Mutating a nanobody against glutathione S-transferase

The target was glutathione S-transferase from Pseudomonadota: MILHDLSAGMHPRRVRIFMAEKGISIERREVDAAGGANALPDFLRLNPLGKLPVLELDDGSAIAESLAICRYLEALHPQPPLMGQTPQGSAHIEMWTLRMDHELSQPIALAFVHSSDFYRGRVEQVPEVAGWARNRALQTMAWLDGELAERSHIAGDDYTLADIVAQCACVLGKAVGLRIPPEMTNLSRWFAQVSARPTARA

The starting nanobody, numbered sequentially rather than by an antibody scheme, was: EVKLVESGGGLVQPGGSLRLSCAASGFEIGDALVGWYRQTPGKQRDLVADIIFEAFINYGDSVKGRFTISRDNTKNTVYLQMNSLKPEDTAVYYCAAFNLFEDDDEYWGQGTQVTVSS

In silico complex, binder last:
């Protein structure tokens, strides 16, 4: 298998951390997204949306979407479990994973798209949208701070894919001037805890 | 102990070039958002350029196309190549680092003076 990767990207980083937690290694191929390689026919055959990451299987088929890739890898390598082991446990972790993706990752990604020089000239950037998106992410952080008063991880007592998604979002948030406010002590404790894992640097 | 030490400032004519260096010790610059800021007396520090993950670079609007940020992780050093310098680029230039994996850890150098005058 080959992981088509963008080292700087928030979504591919989710997959790298997931693999590191499982102790698995897959050949990486860096895609020159800045140079437009993800828009070329050879890449679009793997993912017609031109987005990273993509897991290319040995038969030449491909799985796009970081969370779908993680689900595939969980099935191949069930230990340590990162996505639950029962129907209810798995649904609970998926609920929190999607909450982190939709309510934290997406606003931070939107802020990045509308403010980063990486996207200058590729999209019509609207600074007011970046400001709105940063505020939306702050609202989610305040909500999460409250949730984490009663538990150690995003979905419960165990480290899961939900923590990976949330941590990757918080790290990209720094590139848009969004840091966890110091008064959010539960979220800060959680971030320090999950970022201290060696796999956070995958 | 974390330290950032700037060098390369000085006096230069309009249209000239300078290259600033920021040597980091006590942490790996690959684990940080690293950048250059500048300050004139009585004003707040303005972003000049920053770099994260070796690939995501931002420039201040007034320096875009004239300045280039780069880094060398093996030397633990960040550079700012400043071309086509103008009198309004006169400022103290600071190197700063913000750790990606530790909240509230930010570090600043002591600054280096750049003066652009005829």

None of these binders was made or assayed, so every structure and outcome is a prediction.

Round 1. Together, D31->L in CDR1 and L100->Q in CDR3 ranked far worse than the starting design, which remained the running best. Binder D31 had formed a salt bridge with target R201, while L100 had rested against target V171 and K174. The variant could not be placed reliably, and either loss might have been responsible.

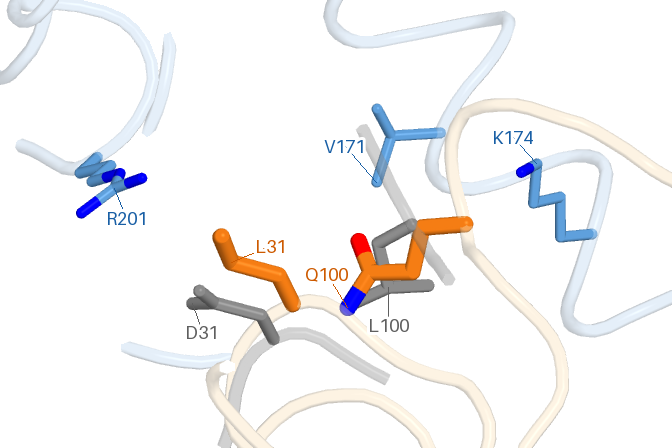
D31->L and L100->Q near target V171, K174 and R201, with old side chains gray, new ones orange and target residues blue. In every panel, a dashed line is a polar contact in that particular model; the text counts only contacts that most of the models share.

Round 2. L100->G alone was expected to reduce affinity greatly, and it gave no dependable binding geometry. Glycine could in principle keep the leucine's backbone hydrogen bond to target K174, so the likelier costs were a floppier loop and lost nonpolar contact with target V171 and K174.

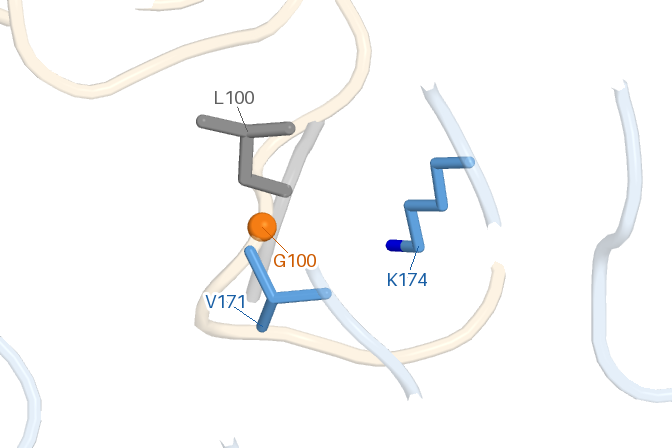
L100->G beside target V171 and K174.

Round 3. With A55->W in CDR2 and F101->D in CDR3, the nanobody was much less likely to bind, by the model. Binder A55 had only grazed target A8, whereas F101 had lain against target V171 and R201. The new contacts were uncertain, so neither the added bulk nor the lost phenyl ring could be singled out.

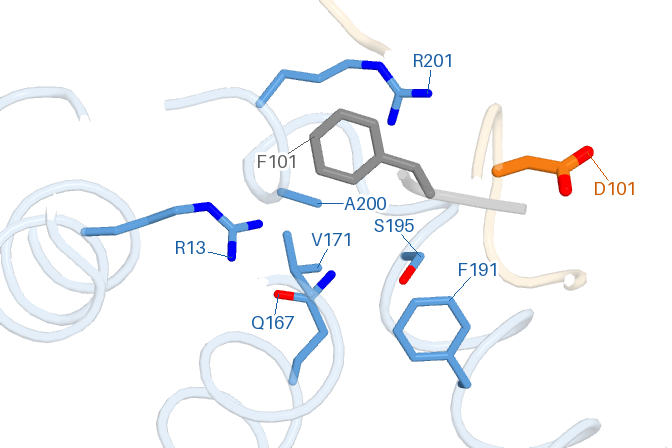
F101->D, overlaid on the earlier pose, near target V171, A200 and R201.

Round 4. The CDR2 pair I52->G and F53->E was predicted to be strongly deleterious. Binder I52 had covered target A175, and F53 had covered target A8 and V171. No trustworthy complex emerged, but removing one hydrophobic side chain and putting a charge in place of another plausibly suited this nonpolar patch poorly.

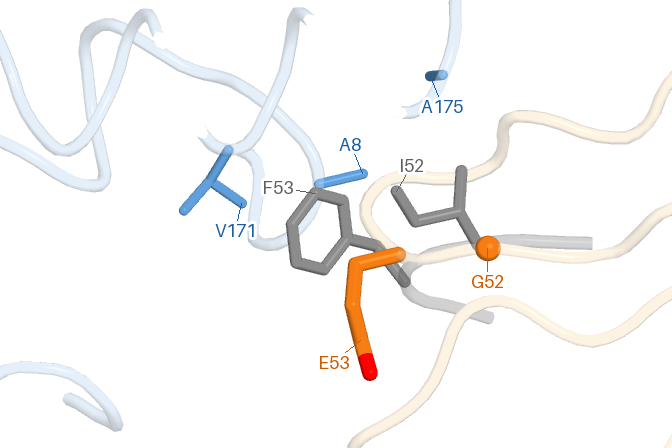
I52->G and F53->E, overlaid on the earlier pose, with target A8, V171 and A175.

Round 5. L33->D in CDR1 ranked far worse, with no reliable placement on the target. The leucine had only brushed target K174, and an acid near a lysine might have seemed attractive. The contacts did not explain this result.

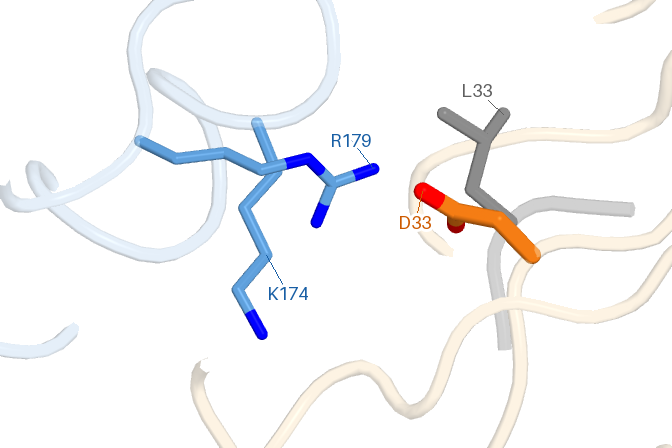
L33->D near target K174 and R179.

Round 6. For D31->P, the model expected a large reduction in affinity and settled on no clear arrangement. Proline removed the charge that had paired with target R201, although it may also have distorted the CDR1 backbone.

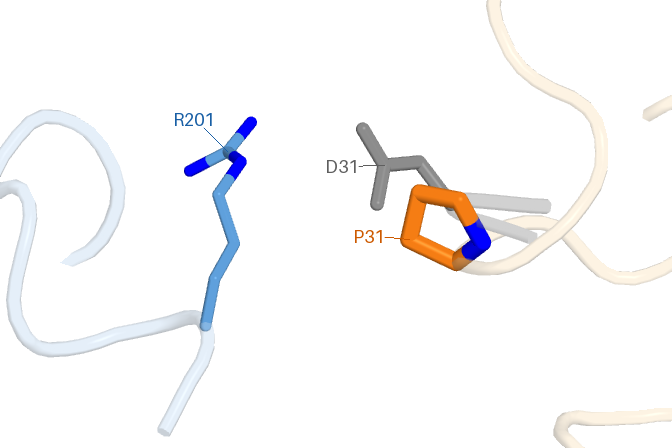
D31->P, overlaid on the earlier pose, beside target R201.

Round 7. Combining Y59->K in CDR2 with L100->Y was predicted to be highly deleterious, and the binding mode was unresolved. Binder Y59 had bonded to target D117 through its backbone, which lysine could also do. Tyrosine may have fitted poorly in the leucine's place by target V171 and K174, but the two effects were not separated.

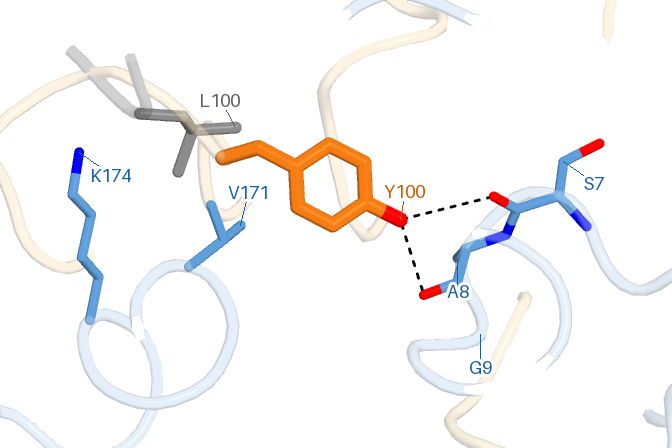
L100->Y with target A8, V171 and K174.

Round 8. F98->D and F101->Y, both in CDR3, ranked better and gave a new running best. Binder F98 had leaned on target R179, whereas D98 formed salt bridges with both K174 and R179, a natural match for this basic patch. Binder Y101 kept a ring against target R201 and exchanged V171 for A200. Binder D104 also gained a backbone hydrogen bond to target R179, while L100 lost its own to K174. Neither mutation could be credited alone.

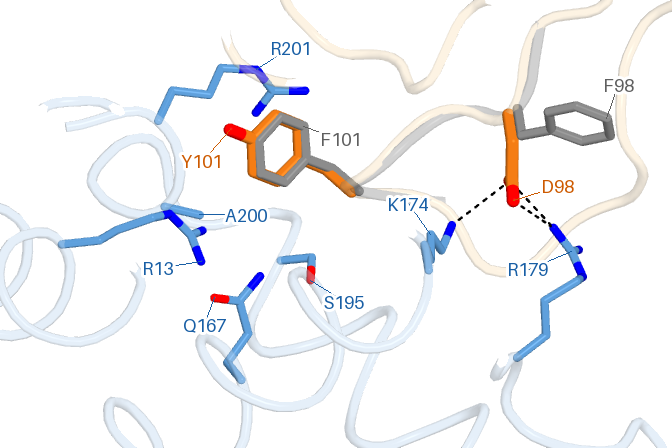
F98->D and F101->Y among target K174, R179, A200 and R201.

Round 9. I52->M with Y101->N made binding much less likely, by the model, than for the new running best. Methionine reached target L172 as well as A175, but asparagine lost target A200 and kept only R201. Binder N58 and K64 also lost their bonds to target D117, and E106 replaced D104 as a partner of target R179. As in round 3, losing the ring at position 101 was a possible cause, confounded by a second mutation.

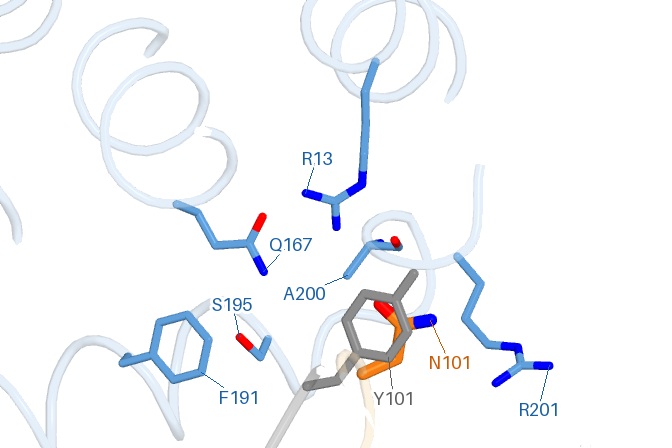
Y101->N near target F191, A200 and R201.

Round 10. A55->P was expected to enhance affinity and was carried forward. Alanine had made only glancing contact with target A8 and F118, while proline nestled against target A34 and F118. Its compact nonpolar ring probably filled this space better and may have steadied CDR2.

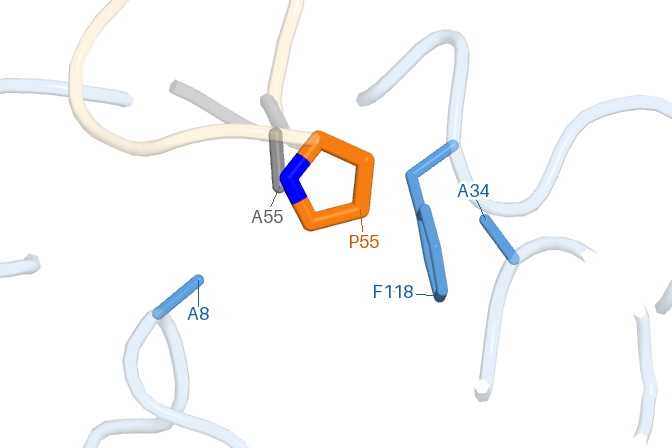
A55->P with target A8, A34 and F118.

Round 11. The charge reversal D31->R ranked far worse than the running best. Arginine touched target R201 and hydrogen-bonded to its backbone, but two neighboring positive charges replaced the salt bridge. Binder F53, Y101 and D103 each lost a contact too. Taken with rounds 1 and 6, this suggested that position 31 needed its negative charge.

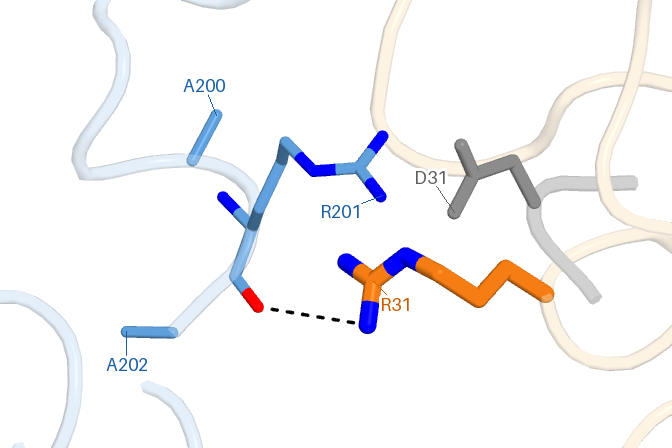
D31->R beside target A200, R201 and A202.

Round 12. I57->P in CDR2 was predicted to be severely deleterious. Isoleucine had scarcely reached target D117 and F118, so little was lost directly. However, binder F53 came away from target V171, P55 from A34, and D98 no longer sat snugly against K174. Proline here may have bent the backbone and displaced other parts of the interface.

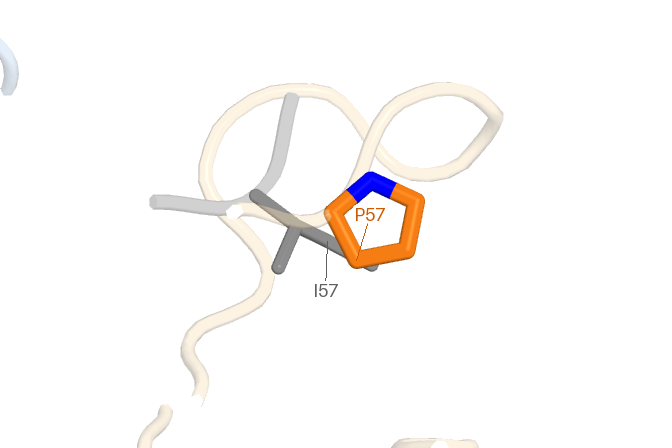
I57->P, with no target residue near enough to be drawn.

Round 13. Y59->N was predicted to be about neutral and was not kept. Asparagine preserved the backbone hydrogen bond to target D117 and added another bond to the same residue. An extra hydrogen bond often gains little, because it replaces bonds to water.

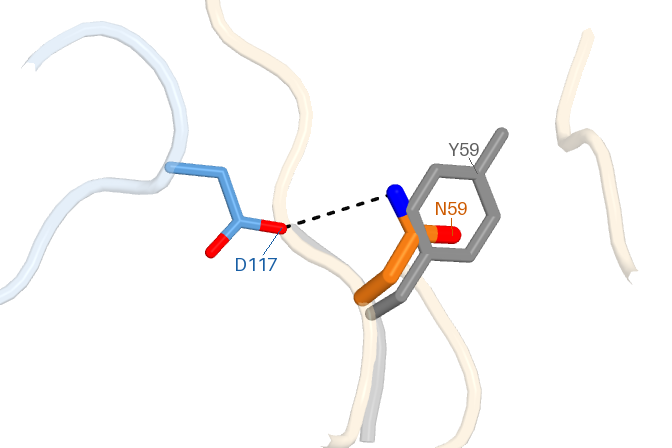
Y59->N beside target D117.

Round 14. L33->Y in CDR1 plus D103->T in CDR3 ranked worse. Tyrosine spread over target V171, K174 and A175 and hydrogen-bonded to the V171 backbone. Threonine traded the aspartate's hydrogen bond to target S188 for close contact with S188 and F191. Meanwhile, binder F53 and D98 lost their packing against target V171 and K174, respectively, so the larger tyrosine may have gained its contacts by crowding its neighbors.

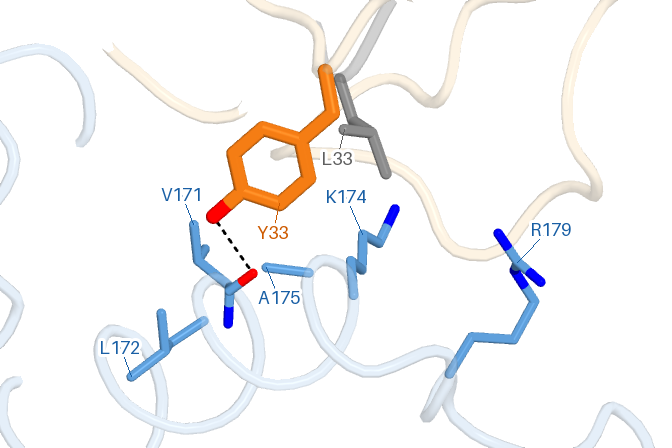
L33->Y among target V171, K174 and A175.

Round 15. F56->L in CDR2 and L100->D were together expected to reduce affinity sharply. Binder F56 had sat against target A8, F112 and F118, and L100 against target V171 and K174. The model found no convincing fit for the variant. Round 2 made the loss of L100 a reasonable suspect, though the smaller residue at position 56 could have contributed.

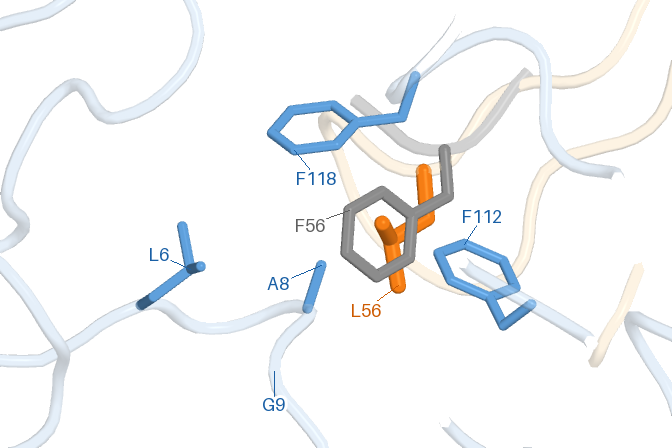
F56->L near target A8, F112 and F118.

Round 16. The variant carrying F53->G and D103->V was more likely to bind, by the model, and became the running best. Valine gave up the hydrogen bond to target S188 and settled against S188 and F191, whose ring suits a nonpolar partner. Glycine lost target V171 and only skimmed A8. The binder's F53 ring was thus dispensable in this combination, though which mutation drove the gain was unknown.

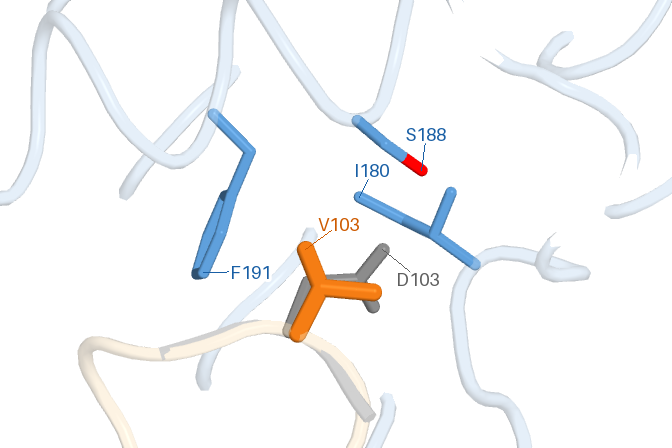
D103->V with target I180, S188 and F191.

Round 17. The CDR2 mutations I52->L and F56->L ranked worse and were discarded. Binder I52 had fitted against target A175, which L52 hardly reached. Binder L56 kept target A8 and F112 but lost G9 and F118, and a salt bridge from framework D61 to target R120 disappeared. Both replacements were still hydrophobic, which suggested that shape and reach mattered too.

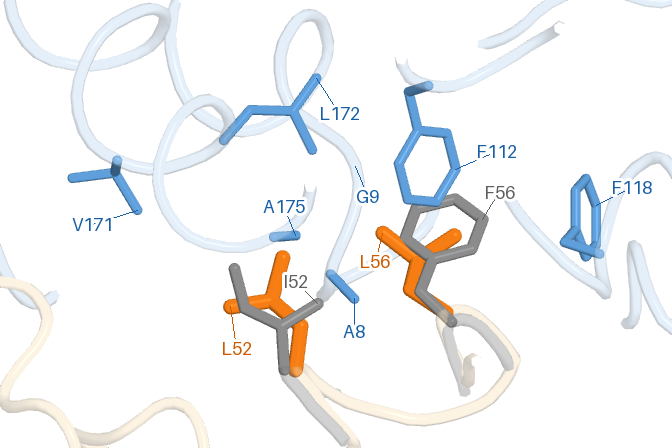
I52->L and F56->L among target A8, G9, F112, F118 and A175.

The best design overall came from round 16 and ranked far better than the start. It carried F53->G, A55->P, F98->D, F101->Y and D103->V: EVKLVESGGGLVQPGGSLRLSCAASGFEIGDALVGWYRQTPGKQRDLVADIIGEPFINYGDSVKGRFTISRDNTKNTVYLQMNSLKPEDTAVYYCAADNLYEVDDEYWGQGTQVTVSS

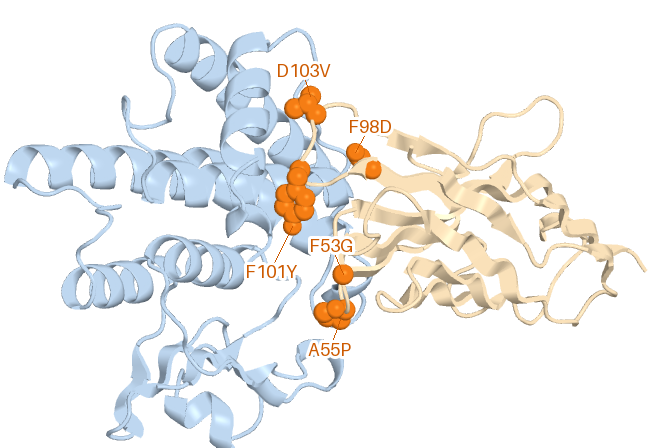
The whole final complex, with the target pale blue, the binder pale orange and side chains that differ from the start as orange spheres.

Against this target, the predictions favored acidic binder residues facing the basic ones: D31 at target R201, and D98 at target K174 and R179. On the nonpolar surfaces they favored well-fitted hydrophobic side chains: L100 at target V171, I52 at A175, a compact P55 at A34 and F118, and an aromatic F56 across A8, G9, F112 and F118. They also favored a ring at binder position 101, by target A200 and R201, and valine at 103, by target F191. Single mutations supported the choices at 31, 55 and 100, while the others rested on paired changes. Binder N58, Y59, D61 and K64 supplied polar links to target D117 and R120.

The predictions disfavored removing the acid at 31, replacing L100, and placing aspartate at 33 or proline at 57. Added contacts were not enough in themselves, particularly when they came at the expense of existing ones.